# Designing a nanobody against a YqcC-like protein

The target was a YqcC-like domain-containing protein from Gammaproteobacteria; the sequence shown may be one domain of it.

Target sequence: MMHQQVAVLLSQIEIELKNLQLWSVVPPSAEALASQAPFCCDTMPLEHWLQFIFIPRMGALVEGRLPLPVSIAVCPIAEEAFAPVTEEKLKLINRIADLDQLLSGKRIQQSARC

Starting nanobody (VHH): QVQLVESGGGLVQAGGSLRLSCAASGSVFSALVMGWYRQAPGKQRELVAAILAGQPLPYADSVKGRFTISRDNAKNTVYLQMNSLKPGDTAVYYCNLKRYPGSHTESYWGQGTQVTVSS

The site centred on a helical stretch from Phe52 to Gly64, mixing nonpolar side chains with charged Arg57 and Glu63. Neighbouring helices and loops contributed residues including Leu10, Glu14, Trp23, Pro27, Leu33 and Leu66.

All structures and outcomes here were computed, not measured. Numbering is sequential along each chain, without an antibody scheme, and the CDRs are the nanobody's variable loops. Each round altered the running best, and substitutions were always in the nanobody.

## Round 1

Changing leucine 52 to isoleucine and leucine 57 to threonine, both in CDR2, ranked far worse. Leu52 had packed against the target's Ile53 and Arg57, and Leu57 against Arg57; the variant had no reliable pose. Arginine's hydrocarbon stem offers a nonpolar surface, which the leucines may have covered better.

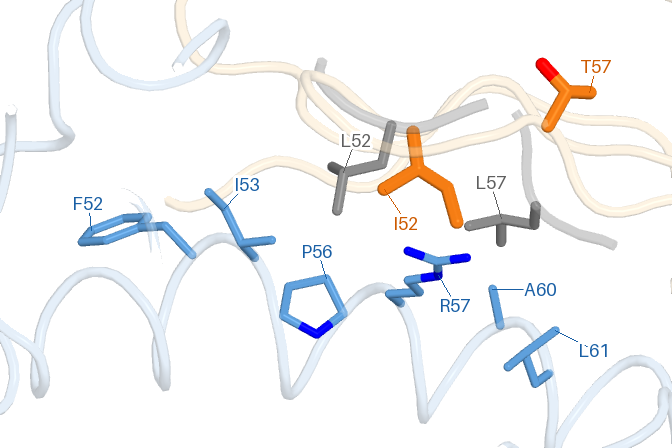
Leucine 52 to isoleucine and leucine 57 to threonine near target Ile53 and Arg57, with old side chains gray, new ones orange and target residues blue. In every panel, a dashed line is a polar contact in that particular model; the description keeps to bonds found in a majority of the models.

## Round 2

Serine 30 to glycine in CDR1, with tyrosine 100 to tryptophan in CDR3, ranked about the same. Ser30 had hydrogen-bonded to the backbone of target Pro28, whereas glycine only grazed Pro27. Tryptophan kept tyrosine's packing on target Pro56 and added Trp23 and Ile55, perhaps offsetting that loss. The starting design remained the running best.

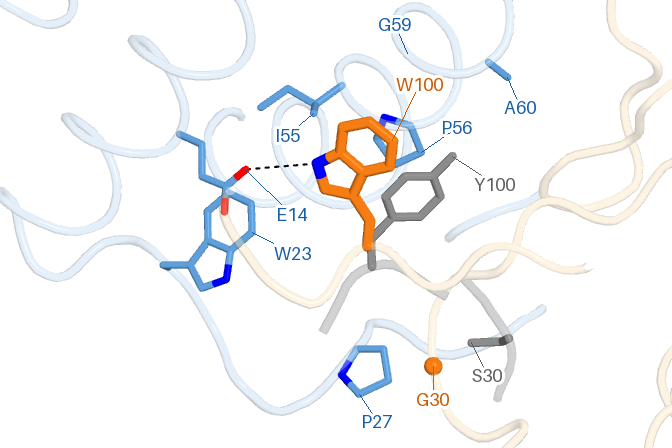
Tyrosine 100 to tryptophan and serine 30 to glycine, with target Trp23, Pro27, Ile55 and Pro56.

## Round 3

Leucine 57 to tryptophan in CDR2 and serine 103 to histidine in CDR3 made binding far less likely, by the model. Leu57 had rested on target Arg57, while Ser103 had brushed Glu14 and Lys18. No dependable pose emerged; either bulky ring might have been hard to accommodate.

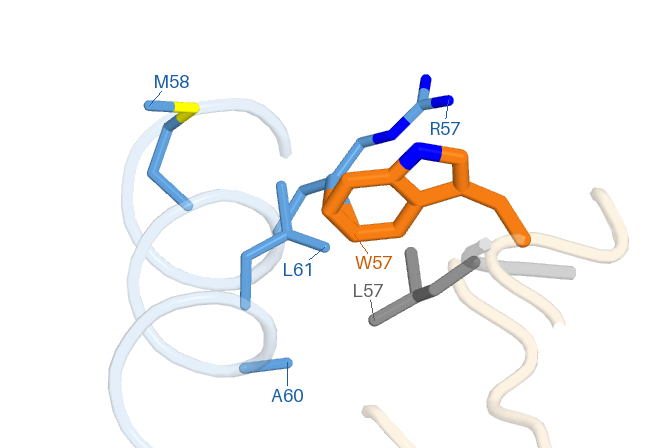
Leucine 57 to tryptophan beside target Arg57, Ala60 and Leu61.

## Round 4

Serine 30 to glycine in CDR1, now with proline 101 to threonine in CDR3, ranked better and became the running best. Glycine again gave up the bond to target Pro28. Proline had made no steady contact, but threonine, with both a hydroxyl and a methyl group, hydrogen-bonded to target Glu14 and packed on Trp23. The nanobody's Ala31, Val33 and Leu52 also gained packing on target Leu33, Ala60 and Pro56, respectively, suggesting a closer overall fit.

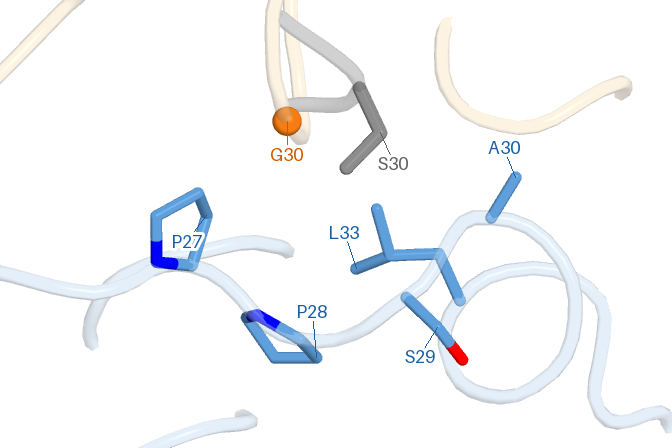
Serine 30 to glycine near target Pro27, Pro28 and Leu33.

## Round 5

Glycine 30 to methionine in CDR1 and lysine 98 to asparagine in CDR3 were expected to reduce affinity greatly. Gly30 had skimmed target Pro27 and Leu33, and Lys98 had formed a salt bridge with Glu63. The variant could not be placed confidently, possibly because methionine crowded the surface or neutral asparagine lost the charge pairing.

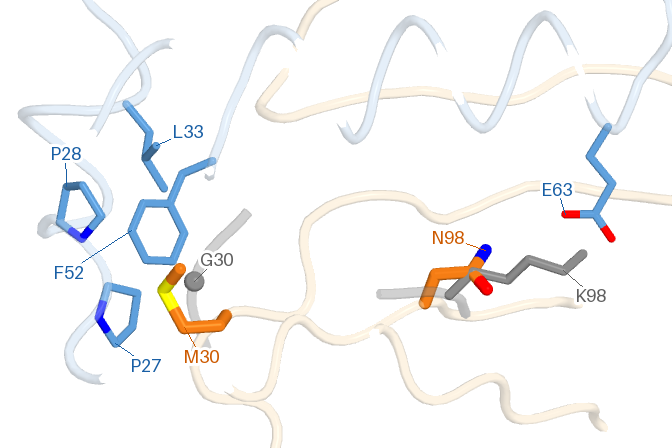
Glycine 30 to methionine and lysine 98 to asparagine, laid onto the earlier pose, with target Pro27, Leu33 and Glu63.

## Round 6

With leucine 52 changed to isoleucine in CDR2 and threonine 101 to glutamine in CDR3, the design ranked worse. Isoleucine retained target Pro56 and Arg57 but lost Ile53. Glutamine, though capable of hydrogen bonding, kept neither threonine's bond to target Glu14 nor its packing on Trp23. Either loss could have mattered.

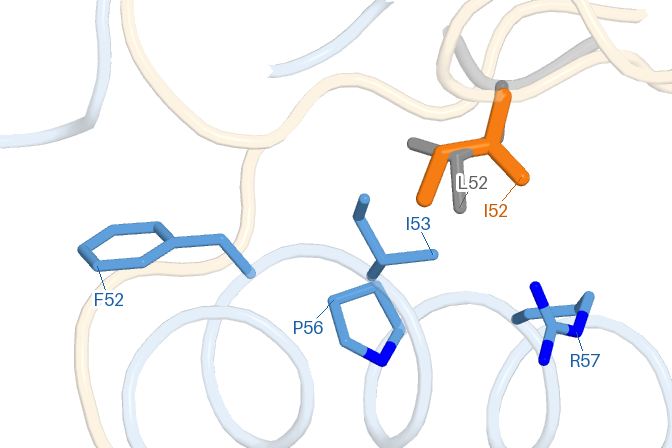
Leucine 52 to isoleucine beside target Ile53, Pro56 and Arg57.

## Round 7

Two CDR3 substitutions, tyrosine 100 to phenylalanine and glycine 102 to isoleucine, ranked far worse. In the running best, Tyr100 lay across target Pro56, Gly59, Ala60 and Glu63 and hydrogen-bonded to Glu63. Phenylalanine, lacking the hydroxyl, kept only Pro56. Position 102 traded its backbone hydrogen bond from target Glu14 to Trp23 and packed on Val25. The pose shifted, and the new contacts apparently failed to compensate.

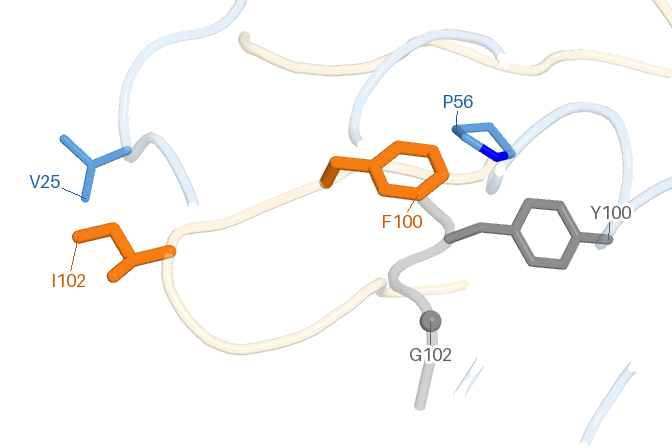
Tyrosine 100 to phenylalanine and glycine 102 to isoleucine, with the old binder laid onto the new pose, near target Val25 and Pro56.

## Round 8

By the model, proline 58 to arginine in CDR2 plus tyrosine 100 to leucine in CDR3 left the nanobody much less likely to bind. Pro58 had packed on target Leu61, an unpromising partner for a charged group, and leucine lacked the ring and hydroxyl that Tyr100 had presented to the helix. No convincing pose remained.

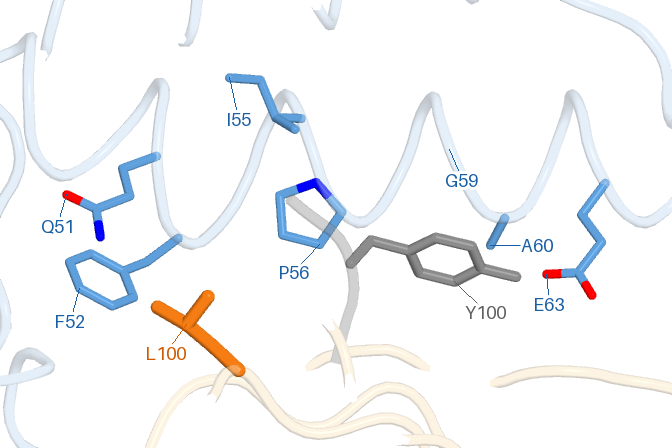
Tyrosine 100 to leucine, laid onto the earlier pose, with target Pro56, Gly59, Ala60 and Glu63.

## Round 9

Leucine 52 to isoleucine and tyrosine 59 to arginine, both in CDR2, were expected to reduce affinity. Position 59 only grazed target Leu66, before and after. Isoleucine again lost target Ile53, although the nanobody's Ala53 picked it up. Every design with Ile52 had now ranked worse, suggesting that branching nearer the backbone fitted poorly, though it was never tested alone.

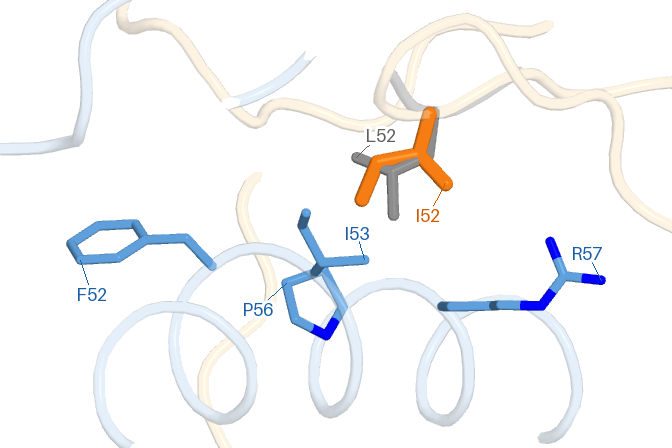
Leucine 52 to isoleucine among target Phe52, Ile53, Pro56 and Arg57.

## Round 10

Serine 103 to threonine and threonine 105 to serine, both in CDR3, were expected to enhance affinity, and both were carried forward. Thr103 preserved serine's backbone and side-chain hydrogen bonds to target Glu14 and added packing on Leu10, plausibly through its extra methyl. Ser105 hydrogen-bonded to target Glu63, which threonine had hardly reached.

Elsewhere, the nanobody's Gln55 gained hydrogen bonds to target Gln36 and Arg57, and its Ala31 exchanged Leu33 for Pro56. Lys98 lost its salt bridge, so that pairing appeared dispensable here.

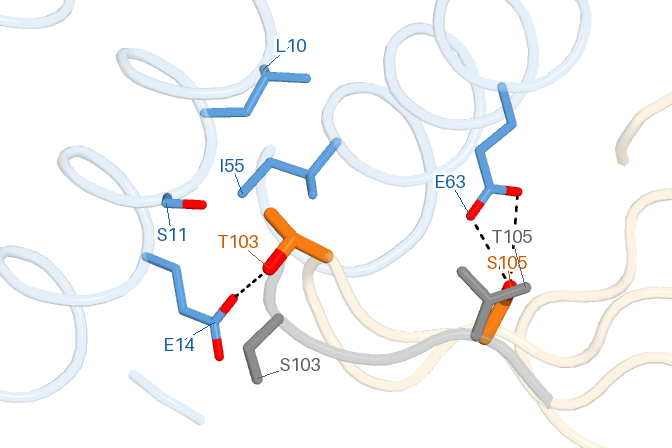
Serine 103 to threonine and threonine 105 to serine, with the old binder laid onto the new pose, near target Leu10, Glu14 and Glu63.

## Round 11

Leucine 57 to glycine in CDR2, alongside tyrosine 100 to threonine in CDR3, ranked far worse. Leu57 had covered target Arg57, Ala60 and Leu61, and Tyr100 had by now added a hydrogen bond to the Ala60 backbone. The variant had no trustworthy pose, probably because the smaller residues left much of the helix uncovered.

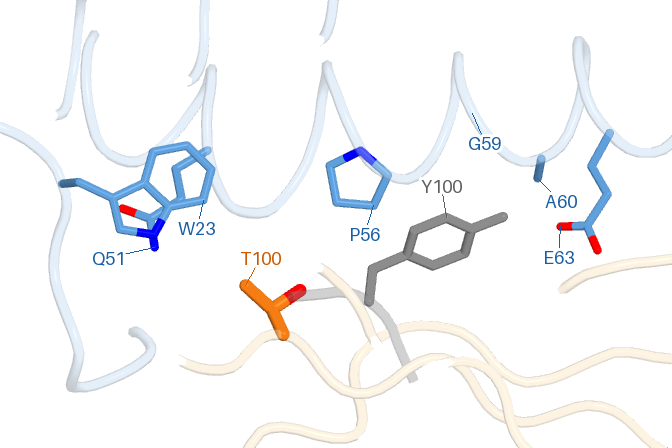
Tyrosine 100 to threonine near target Pro56, Gly59, Ala60 and Glu63.

## Round 12

Alanine 31 to aspartate in CDR1 and serine 105 to tyrosine in CDR3 made binding less likely, by the model. Alanine had packed on target Phe52 and Pro56, nonpolar partners ill suited to a charge, and aspartate held no steady contact. Tyr105 exchanged serine's bond to target Glu63 for one to the Gln51 backbone and packed on Pro56. The pose shifted, restoring Lys98's salt bridge but breaking CDR2's backbone hydrogen bonds to target Arg57.

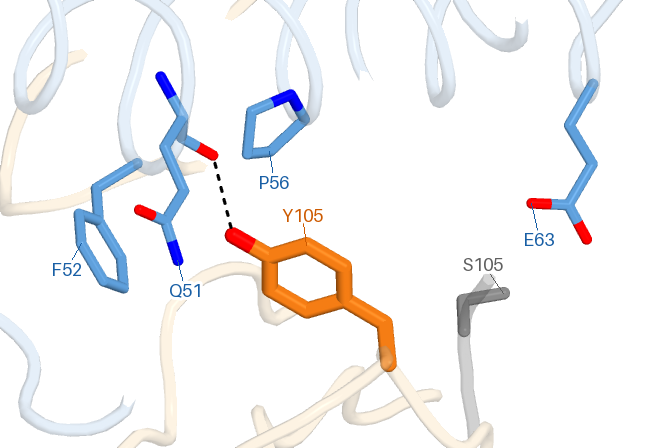
Serine 105 to tyrosine with target Gln51, Pro56 and Glu63.

## Round 13

The design combining alanine 31 to methionine in CDR1 and lysine 98 to phenylalanine in CDR3 ranked far worse. It adopted a different pose, with position 31 moving from target Phe52 and Pro56 to Arg57. Phe98 packed on Glu63 and Gly64, where lysine had only brushed Glu63. The original arrangement may have lacked room for these side chains.

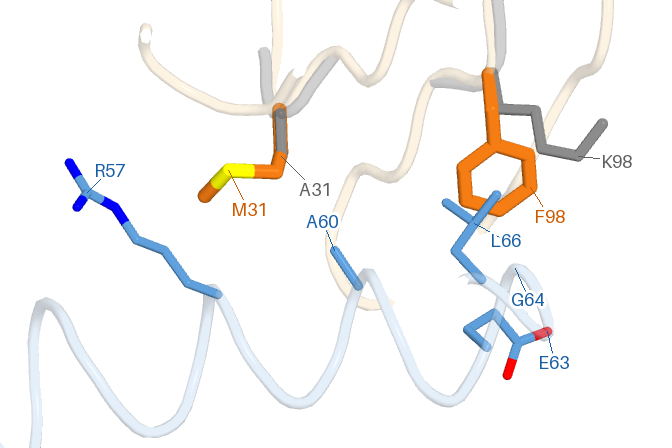
Alanine 31 to methionine and lysine 98 to phenylalanine, with the old binder laid onto the new pose, near target Arg57, Glu63 and Gly64.

## Round 14

A large reduction in affinity was expected from proline 58 to leucine in CDR2 with tyrosine 100 to leucine in CDR3. No reliable pose replaced Pro58's packing on target Leu61 or Tyr100's hold on the helix. Keeping position 58 nonpolar did no rescuing compared with round 8, which cast suspicion on the shared Leu100, although both designs also lost a rigid proline.

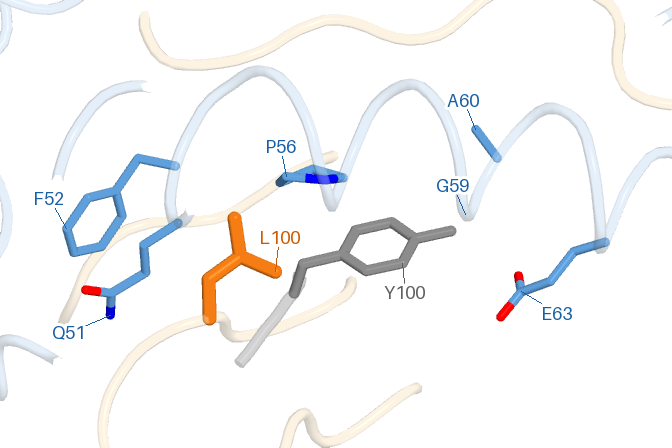
Tyrosine 100 to leucine beside target Pro56, Ala60 and Glu63.

## Round 15

Leucine 32 to isoleucine in CDR1 and alanine 53 to glycine in CDR2 made binding more likely, by the model, giving a new running best. Position 32 had no steady target contact in either form. Ala53 had packed on target Leu33, while glycine merely skimmed Leu33 and Ala34. These contacts did not explain the gain.

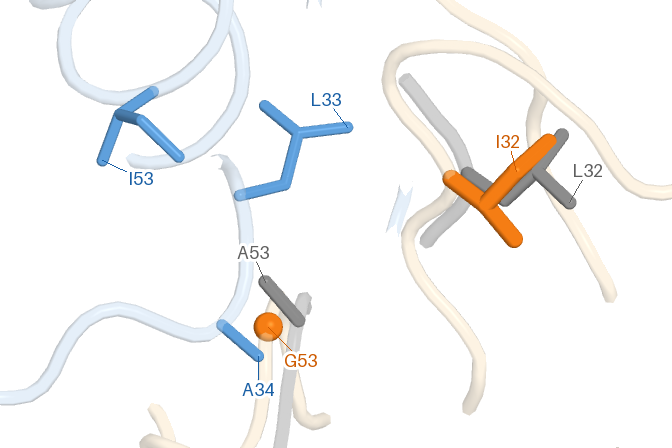
Alanine 53 to glycine and leucine 32 to isoleucine, with target Leu33, Ala34 and Ile53.

## Round 16

Alanine 31 to aspartate in CDR1, paired with glycine 102 to methionine in CDR3, ranked far worse. Ala31 had sat against target Phe52 and Pro56, and Gly102 had lightly touched Glu14, Trp23 and Ile55. The variant could not be placed reliably; the added charge, or the loss of glycine's compactness and flexibility, could have been responsible.

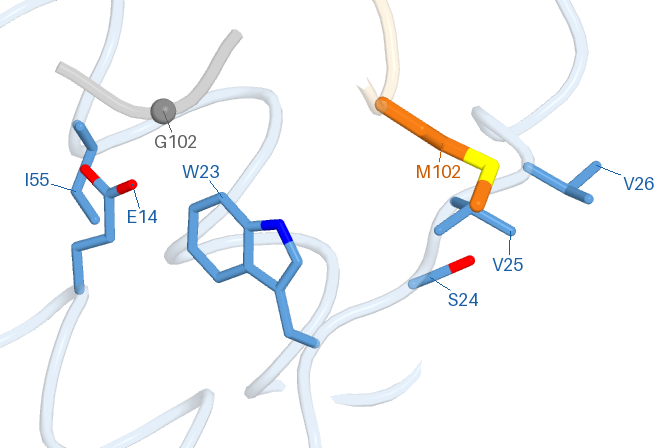
Glycine 102 to methionine, laid onto the earlier pose, near target Glu14, Trp23 and Ile55.

## Round 17

Tyrosine 100 to lysine and threonine 103 to leucine, both in CDR3, were expected to reduce affinity sharply. Despite a charge complementary to target Glu63, Lys100 kept none of tyrosine's contacts. Leu103 lost threonine's packing on Leu10 and its hydrogen bonds to Glu14. Lys98's salt bridge returned but apparently could not replace these anchors.

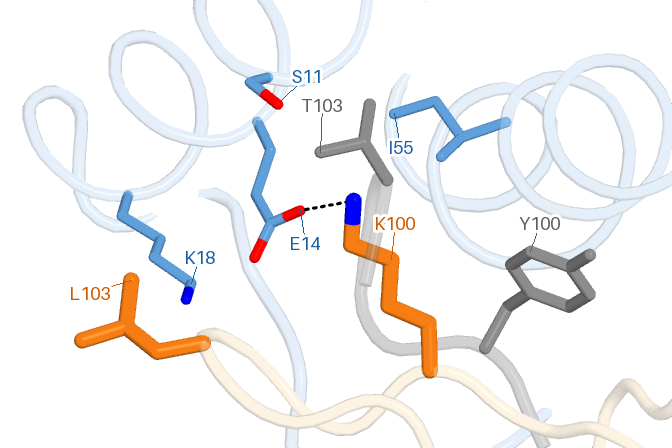
Threonine 103 to leucine and tyrosine 100 to lysine, with the old binder laid onto the new pose, near target Ser11, Glu14 and Ile55.

## Round 18

Reverting glycine 30 to serine in CDR1 while changing tyrosine 100 to tryptophan in CDR3 ranked worse. Serine, like glycine, touched the target only lightly, without recovering its bond to Pro28. Tryptophan preserved the packing along the helix but lost the hydrogen bonds to target Ala60 and Glu63. Tyrosine had lacked those bonds in the starting design, which may explain why round 2 tolerated tryptophan.

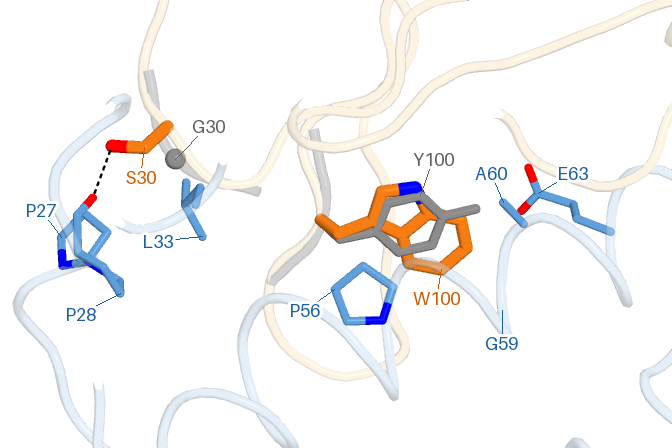
Tyrosine 100 to tryptophan and glycine 30 to serine, with target Pro28, Pro56, Ala60 and Glu63.

## Round 19

Alanine 31 to isoleucine in CDR1 and serine 105 to aspartate in CDR3 left binding far less likely, by the model. No credible pose was found. Isoleucine may have crowded target Phe52 and Pro56, where alanine had fitted, and aspartate may have repelled Glu63, serine's hydrogen-bond partner.

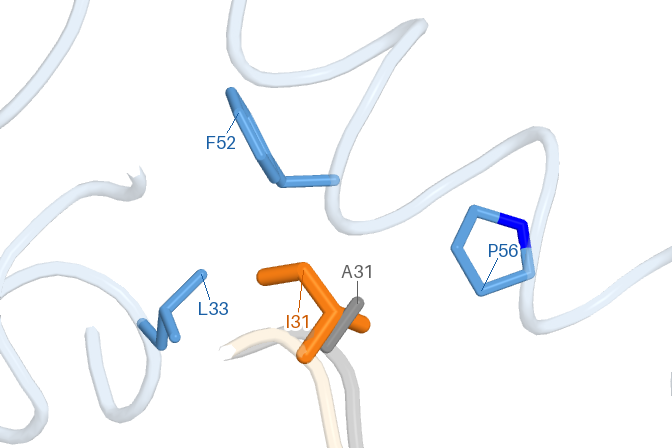
Alanine 31 to isoleucine, laid onto the earlier pose, with target Leu33, Phe52 and Pro56.

## The final design and what the target wanted

The overall best came from round 15 and carried Gly30, Ile32, Gly53, Thr101, Thr103 and Ser105. It ranked far better than the start and had a confidently predicted interface.

Final sequence: QVQLVESGGGLVQAGGSLRLSCAASGSVFGAIVMGWYRQAPGKQRELVAAILGGQPLPYADSVKGRFTISRDNAKNTVYLQMNSLKPGDTAVYYCNLKRYTGTHSESYWGQGTQVTVSS

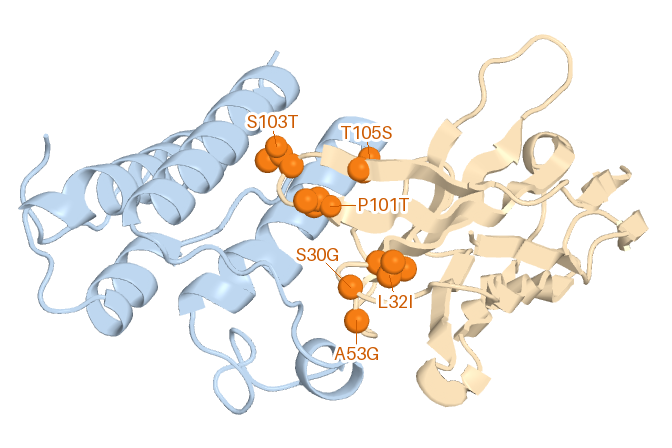
The final complex, with the target pale blue, the binder pale orange and side chains that differ from the start as orange spheres.

Substitutions always came in pairs, so individual preferences remained inferences. The predictions favored nonpolar cover along the target's main helix: small Ala31 on Phe52 and Pro56, Val33 on Ala60, Leu52 on Ile53, Pro56 and Arg57, Leu57 on Arg57 and Leu61, and Pro58 on Leu61 and Pro67. Framework Leu47 covered target Gly64 and Leu66, while the nanobody's Gln55 and Pro56 made backbone hydrogen bonds to Arg57.

In CDR3, the predictions favored hydroxyl groups facing the target's glutamates. Tyr100 combined ring packing with hydrogen bonds to Ala60 and Glu63, Thr103 joined Glu14 and Leu10, and Ser105 reached Glu63. They disfavored designs with bulk or charge at position 31, isoleucine at 52, replacements for Leu57 or Pro58, nonaromatic residues at 100, or large side chains at 102, 103 and 105.